# Interface chemistry of a minibinder against a DUF2283 domain protein

The target, a DUF2283 domain-containing protein from a Chloroflexota bacterium, had the sequence: MMVRYDREADAAYVYVSGPIPDGGVAYTEDVSVRGYYERGIDYDAEDRILGYEFLNVSRGVDLSDLPHRDELATLFAERGIRVLGGVEGA

The starting design, a 68-residue minibinder, had the sequence: MRKERLERLLAEFQRLRASNPSVEQIKAARERFFEVIAEEGLEPELDFDNDKFILRVLINYLKKALSQ

In silico complex, binder last:
């Protein structure tokens, strides 16, 4: 599991298994907990999770209810990405 | 000048994302984004393999640039 984080775009992407080929994402599930898009789950055509999309990362990332929550939290801590302490603004 | 140029690019990308664009259309938008940004002296990495997500990333970058 690997993260790409771009501070200027304020965006991060987590690859669950490895690189995603062109067109490999069949669909994206909007799992945002606010009234606007800030986190999503990308799936392949077999409904397997390919990766996680995050926007507005500088505000702290909400990992609640995500399938790989604990692994994501560890990965983000290693990269200095702030994770919200389980208090959702929902 | 810069603000208007970025505002037009943002509106273009928002329309493109809403239209369910092809991979080729997304790659073209990415190239256009980098041309505009290079003229402004900015060099974001934006090294994501997911073509569908990259358009949301470009939109987010432009929104943040316009809010400064």
């Amino acid at each position: 599991m690997m993260v790409r984080y771009d501070r200027e775009a304020d965006a991060a992407y987590v690859y669950v298994s490895g690189p995603i080929p062109d067109g490999g994402v069949a669909y994206t599930e909007d799992v945002s907990v606010r009234g606007y898009y800030e986190r999503g789950i990308d799936y392949d055509a077999e409904d397997r999770i390919l990766g996680y999309e995050f926007l507005n990362v500088s505000r702290g990332v909400d990992l609640s209810d995500l399938p790989h929550r604990d692994e994501l939290a560890t990965l983000f801590a290693e990269r200095g990405i702030r994770v919200l302490g389980g208090v959702e603004g929902a | 000048m810069r603000k208007e140029r970025l505002e037009r690019l943002l509106a273009e990308f928002q329309r493109l994302r809403a239209s369910n664009p092809s991979v080729e259309q997304i790659k073209a938008a990415r190239e256009r984004f980098f041309e505009v940004i290079a003229e402004e002296g900015l060099e974001p990495e934006l090294d994501f393999d997911n073509d569908k997500f990259i358009l949301r990333v470009l939109i987010n970058y432009l929104k943040k640039a316009l809010s400064q």

The site on the target comprised a strand surface including A11, A12, Y13, Y15, E53 and L55, bordered by the acidic residues D6, E8 and D10. The binder met it mainly with its third helix and the preceding loop. From that loop, F48 lay against target Y13 and its neighbors, while F53, N60, Y61 and K64 faced the target from the helix. All structures and binding outcomes described here were computed, not measured. Each trial introduced mutations into the running best and was compared with it.

## The acidic edge and the binder loop

In trial 1, Y61F and K64L together left predicted binding essentially unchanged. Phenylalanine kept the tyrosine's contacts with target E8 and A9, suggesting that the hydroxyl was dispensable. Leucine gave up the lysine's salt bridge to target D10 and only grazed that residue. A new salt bridge between binder R56 and target E38 may have offset the loss. The starting design remained the running best.

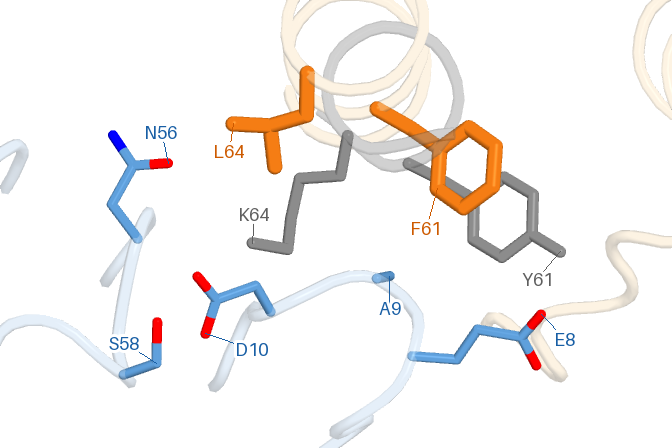
K64L and Y61F near target E8, A9 and D10, with old side chains in gray, new ones in orange and target residues in blue. Dashes in these pictures mark polar contacts in a single prediction; some don't hold up in repeat predictions, and the text doesn't count them.

Trial 2 combined R17K, D49P and K64R, and was predicted to boost binding. Binder D49 had touched target Y15 and formed a backbone hydrogen bond with it; proline instead rested against Y13, Y15 and I20, a surface suited to its nonpolar ring. The neighboring binder N50 gained hydrogen bonds to target T28 and E53. Arginine at position 64 preserved the salt bridge to target D10, while also reaching A9 and hydrogen bonding to the E8 backbone. Position 17 lay away from the interface. Either interface mutation could have been responsible, and all three were carried forward.

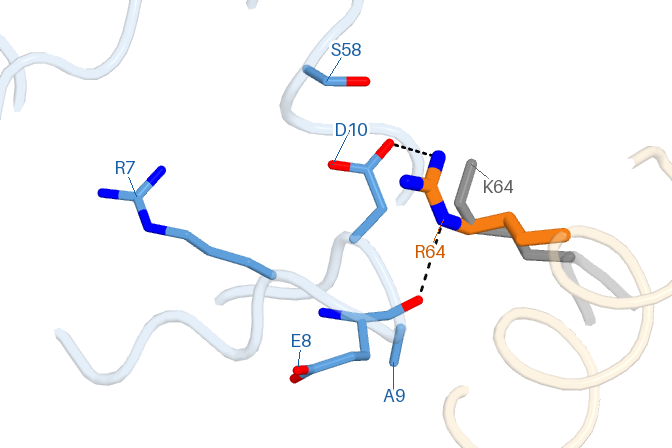
K64R beside target E8, A9 and D10.

## The third helix and the strand surface

E45Q, F53I and R64Y, in trial 3, were strongly disfavored by the calculation. Binder F53 had spanned target A12, Y13, E53, F54 and L55, whereas the shorter, branched isoleucine reached only E53. Tyrosine at position 64 touched target E8 but lost the salt bridge to D10, and Q45 lacked the backbone hydrogen bond that E45 had made to target D6. The penalty could have come from any of these losses.

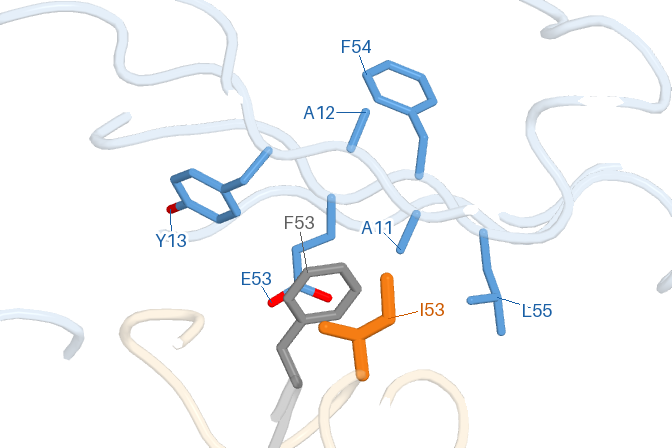
F53I among target A12, Y13, E53, F54 and L55.

With F53L and Y61W, the trial 4 variant was far less likely to bind, by the model. It could not be placed reliably on the target, so its contacts were uninformative. Leucine may have covered the strand surface less well than a flat ring, or tryptophan may have been too bulky beside target E8 and A9.

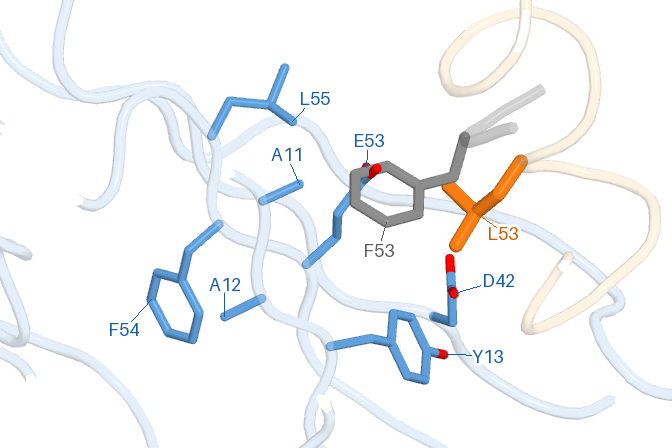
F53L with target Y13, E53, L55 and neighboring residues.

Predicted binding improved in trial 5, with M1S and N60Q. Binder N60 had touched target L55 and hydrogen bonded to N56 and the backbone of A9. Glutamine, an amide one methylene longer, kept the L55 and A9 interactions and also bonded to the backbone of D10. Since position 1 did not engage the target, this extra reach was the likelier explanation, although it was not tested alone. Both mutations entered the running best.

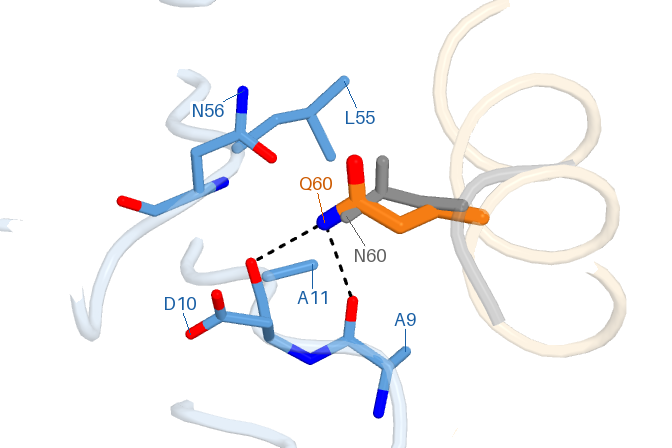
N60Q near target A9, D10, L55 and N56.

F48Y and F53M were predicted to be highly deleterious in trial 6. Tyrosine at binder position 48 retained the contact with target Y13, reached R4 and added a hydrogen bond to D6. Methionine at position 53, however, touched only target E53 and L55, leaving A12, Y13 and F54 behind. Binder R56 and V57 also lost their contacts with target Y37 and A11, respectively. The new polar interaction apparently did not make up for poorer packing along the helix.

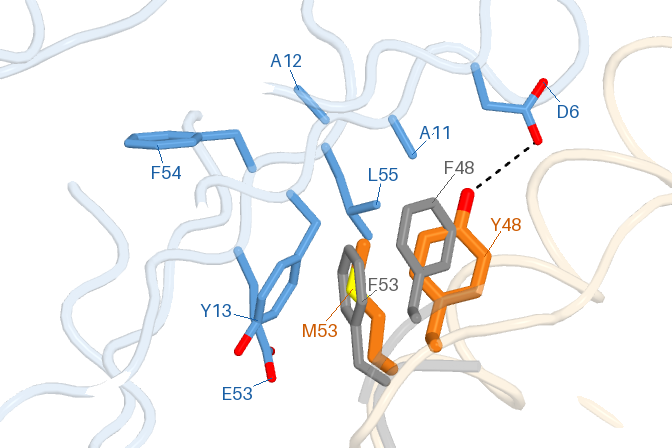
F53M and F48Y with target D6, Y13, E53 and L55.

Trial 7 paired F48W with N50K and sharply reduced predicted binding, leaving no dependable model of the complex. Binder N50 had hydrogen bonded to target T28, D42 and E53. Lysine might have seemed suited to those acids, but it is longer and cannot both donate and accept hydrogen bonds as an amide does. Tryptophan may also have crowded the space that F48 occupied beside target Y13.

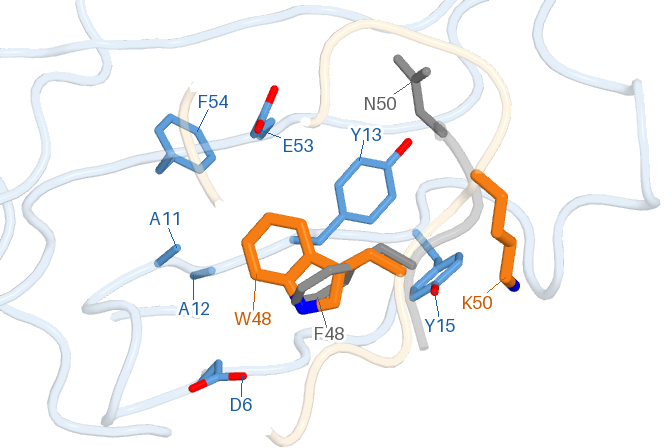
F48W and N50K near target Y13, Y15 and E53.

## Positions outside the contact surface

In trial 8, S22T and K63Q were favored by the calculation and were retained. Neither binder position had a persistent contact with the target before or after mutation, so the contacts did not explain the gain.

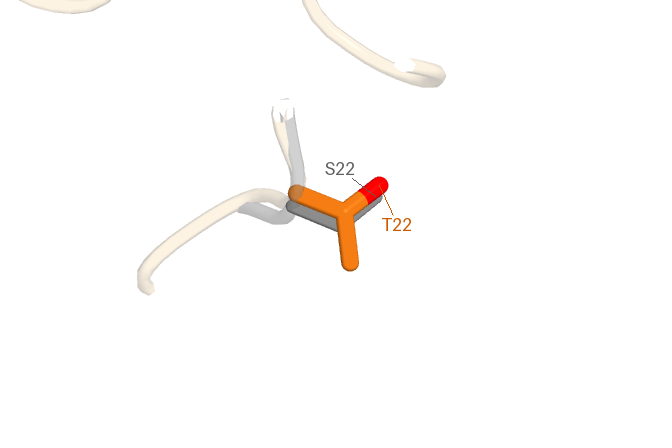
S22T, with no target residue close enough to be drawn.

K3R, L9I and L58M were predicted to be beneficial in trial 9. These conservative mutations, in the binder's first and third helices, likewise made no direct contact. The binder loop nevertheless engaged the target more closely: L42 met target E8, and E45 and L46 formed backbone hydrogen bonds with target D6. Binder R56 lost its contact with target L55, and Y61 its contact with A9. Altered packing within the binder may have repositioned the loop. This variant became the running best.

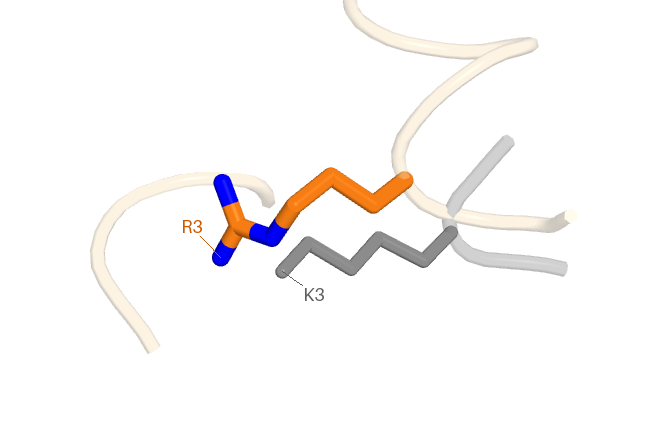
K3R, with no target residue near enough to appear.

## The contact face of the third helix

The trial 10 mutations, F53G, R56E and Y61R, were predicted to diminish binding greatly. Glycine removed the ring that had covered the strand surface and left only a marginal contact with target E53; it also tends to destabilize helices. Glutamate at position 56 still met target Y37 and added L55, but brought negative charge to an acidic site. Arginine at position 61 touched target E8 and A9. Elsewhere, binder D47 lost its salt bridge to target R4. The missing ring was a plausible main cause, though not an isolated one.

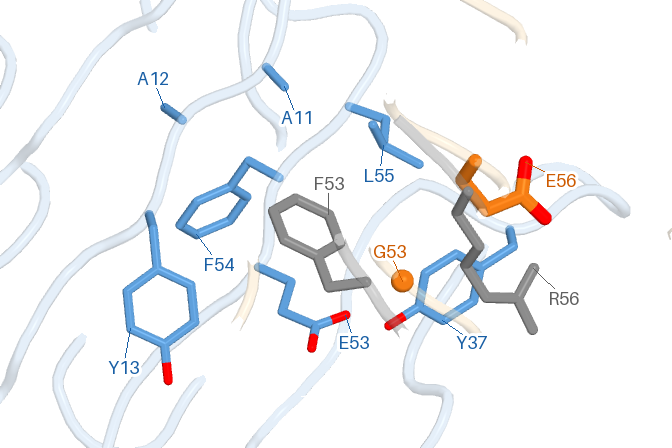
F53G and R56E with target Y13, Y37, E53 and L55.

Trial 11 introduced R56Y, Q60S and R64A, and predicted binding was much reduced. Tyrosine preserved the contact with target Y37. Serine, however, seemed too short to replace Q60, which had hydrogen bonded to the target backbone at A9, D10 and N56, and alanine abolished the salt bridge to D10. Even with F53 intact, the helix appeared to need its long polar side chains.

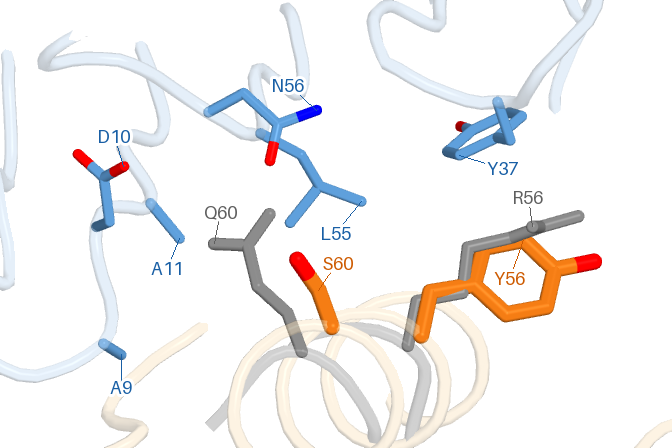
Q60S and R56Y near target A9, D10, Y37 and N56.

## The structure supporting the loop

A38G and D51P, in trial 12, made the design less likely to bind, by the model. Neither position touched the target, but glycine in the second helix and proline at the start of the third could both have changed how the intervening loop was held. Consistent with this, binder L46 and F48 lost their interactions with target D6, and D47 lost packing against target R4.

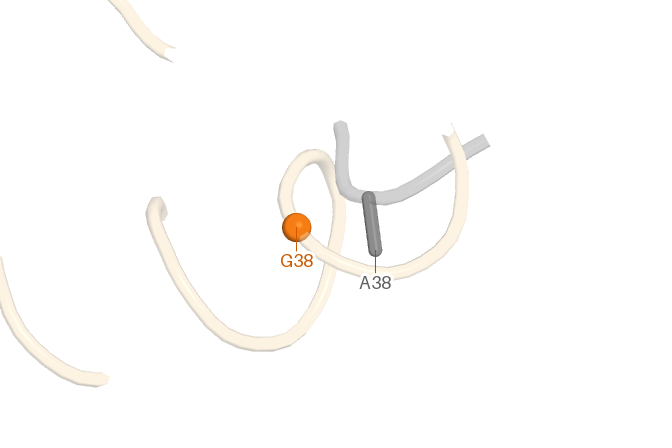
A38G, with no target residue within drawing range.

The calculation strongly disfavored K52H and I54T in trial 13, and no trustworthy binding arrangement emerged. Neither residue had been in sustained contact with the target in the running best, so lost contacts offered no explanation. Both flanked binder F53, however, and replacing isoleucine with a smaller, polar threonine may have weakened the helix's support.

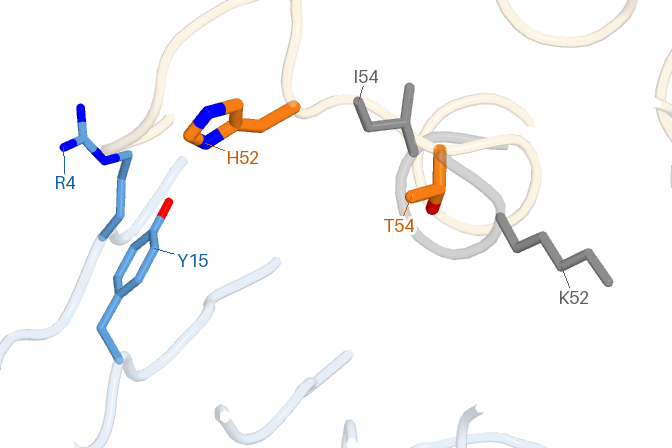
K52H and I54T laid onto the earlier design's pose, with target R4 and Y15.

## The loop and helix across the site

In trial 14, P44R, R56L and Y61K were predicted to weaken binding substantially. Binder P44 had rested against target E8 and A9, whereas arginine made no lasting contact. Leucine at position 56 met target Y37 and L55, and lysine at position 61 gained a salt bridge to target D6. Meanwhile, binder E45, L46 and F48 all lost their interactions with D6. The new charge pair may have displaced the loop, or the loop may have needed proline's rigidity.

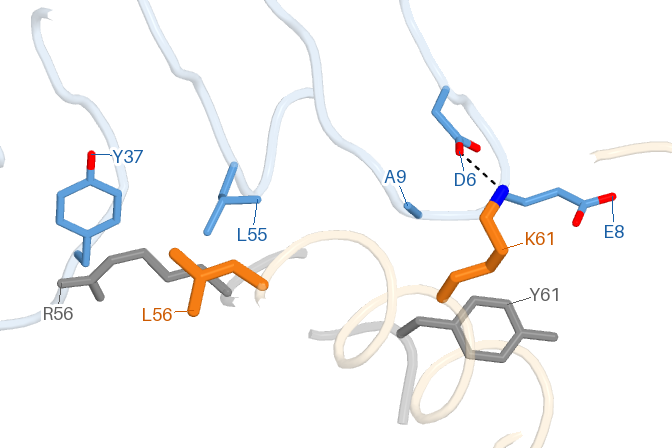
Y61K and R56L with target D6, E8, Y37 and L55.

F53S and R64D were predicted to be severely deleterious in trial 15, and the binder's placement became uncertain. Serine offered little surface in place of the phenylalanine ring, while aspartate put a like charge where arginine had paired with target D10. Either change might have sufficed.

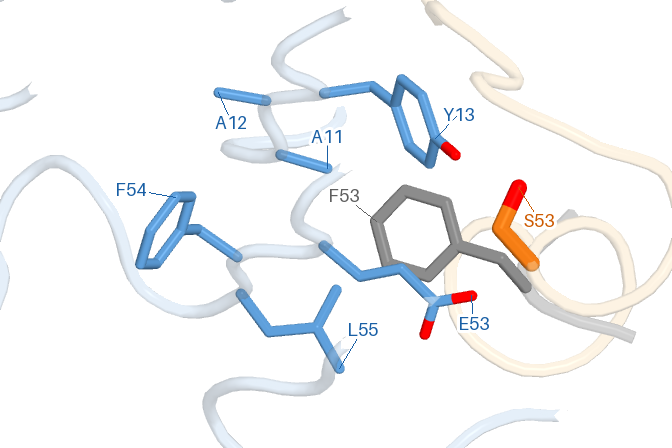
F53S laid onto the earlier design's pose, beside target Y13, E53 and L55.

Predicted binding also fell steeply with D47S, N50K and F53L in trial 16, which yielded no credible complex. The mutations removed the charge that paired with target R4, the amide that bonded to T28, D42 and E53, and the central ring. N50K and F53L had each accompanied a similar result earlier, but neither had been tested alone.

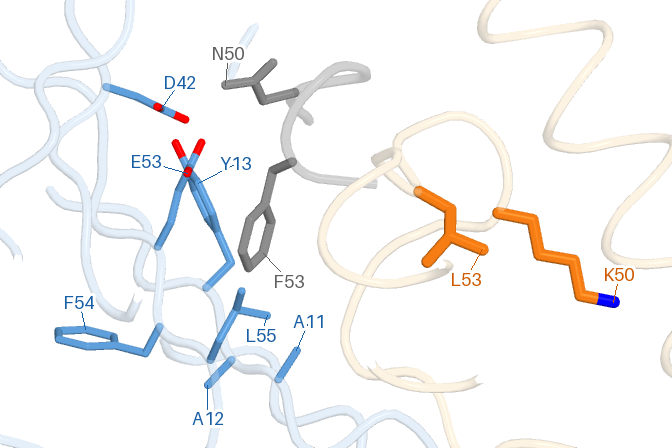
F53L and N50K laid onto the earlier design's pose, near target Y13, D42 and E53.

Trial 17, with L46E and F48L, gave a design much less likely to bind, by the model. Binder F48 by then contacted target R4, D6, A11, A12 and Y13; leucine kept only Y13 and formed a backbone hydrogen bond to Y15. Glutamate at position 46 lost the backbone bond to target D6, possibly through charge repulsion. New contacts from binder V23 and K27 to target D22, together with the loss of the bond from binder N50 to target T28, suggested that the binder had shifted.

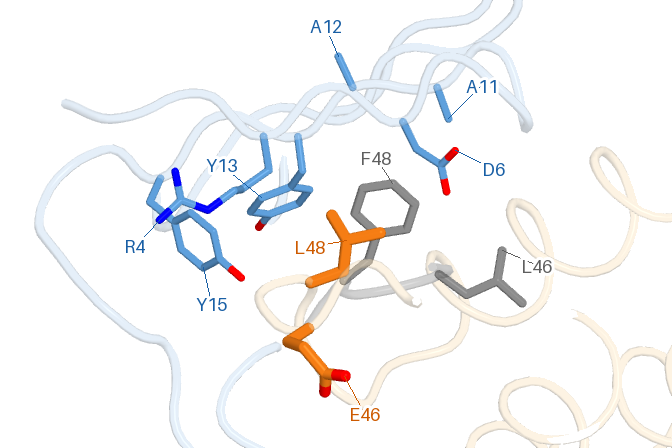
F48L and L46E with target R4, D6, Y13 and Y15.

D47L, Q60L and R64Y were heavily disfavored by the calculation in trial 18. Leucine at position 47 still touched target R4 but could not form a salt bridge. Leucine at position 60 had no amide to offer the target backbone, and tyrosine at position 64 again met target E8 instead of D10. Binder contacts with target D22 reappeared, suggesting a similar shift once these polar anchors were gone.

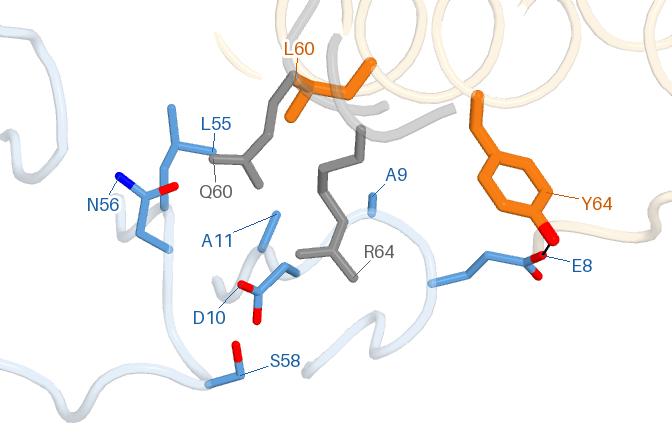
Q60L and R64Y near target E8, A9, D10 and N56.

In trial 19, R56V, V57E and R64F greatly reduced predicted binding, and the model settled on no reliable orientation. Binder V57 had touched target A11, a nonpolar partner poorly suited to glutamate. Valine at position 56 was probably too short to reach target Y37, and phenylalanine could not supply a charge for D10.

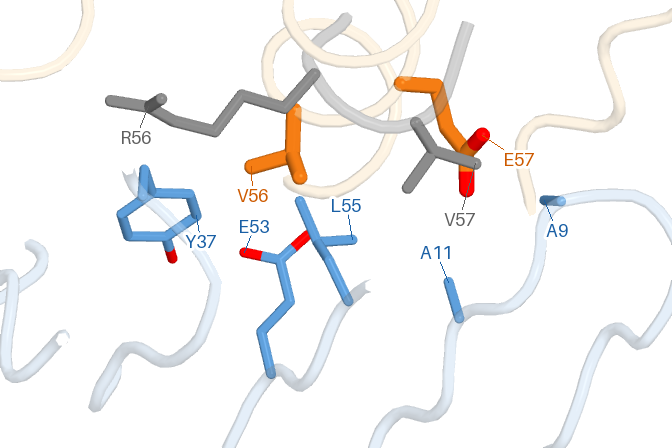
R56V and V57E near target A11, Y37 and L55.

## The interface as a whole

The best design overall came from trial 9. It carried M1S, K3R, L9I, R17K, S22T, D49P, L58M, N60Q, K63Q and K64R, had a confidently modelled interface, and was predicted to bind far better than the starting design.

Its sequence was: SRRERLERILAEFQRLKASNPTVEQIKAARERFFEVIAEEGLEPELDFPNDKFILRVMIQYLQRALSQ

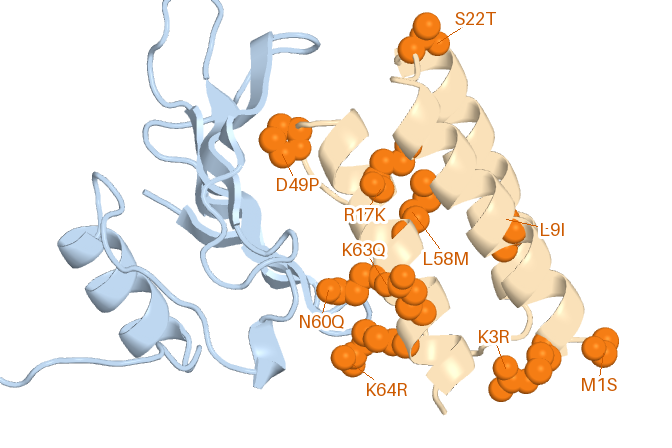
The final complex, with the target in pale blue, the binder in pale orange and side chains that differ from the start as orange spheres.

Because mutations were always combined, preferences at single positions remained inferences. The predictions favored phenylalanine at binder positions 48 and 53, covering the strand surface around target Y13, with P49 against Y13, Y15 and I20 and V57 against A11. Every variant that replaced either phenylalanine fared much worse, even with another hydrophobic residue.

Around this center, the predictions favored well-matched polar groups on the binder: aspartate at 47 for target R4, asparagine at 50 for T28, D42 and E53, glutamine at 60 for the backbone at A9, D10 and N56, and arginine at 64 for D10. The charge at 64 was not indispensable, since leucine was tolerated alongside Y61F in the starting design. Arginine at 56 suited target Y37, and tyrosine or phenylalanine at 61 suited E8.

The calculations argued against shortening these side chains, adding acidic residues at binder positions 46, 56, 57 or 64, and disturbing either the helices that support the loop or the loop itself, from P44 through its backbone bonds to target D6.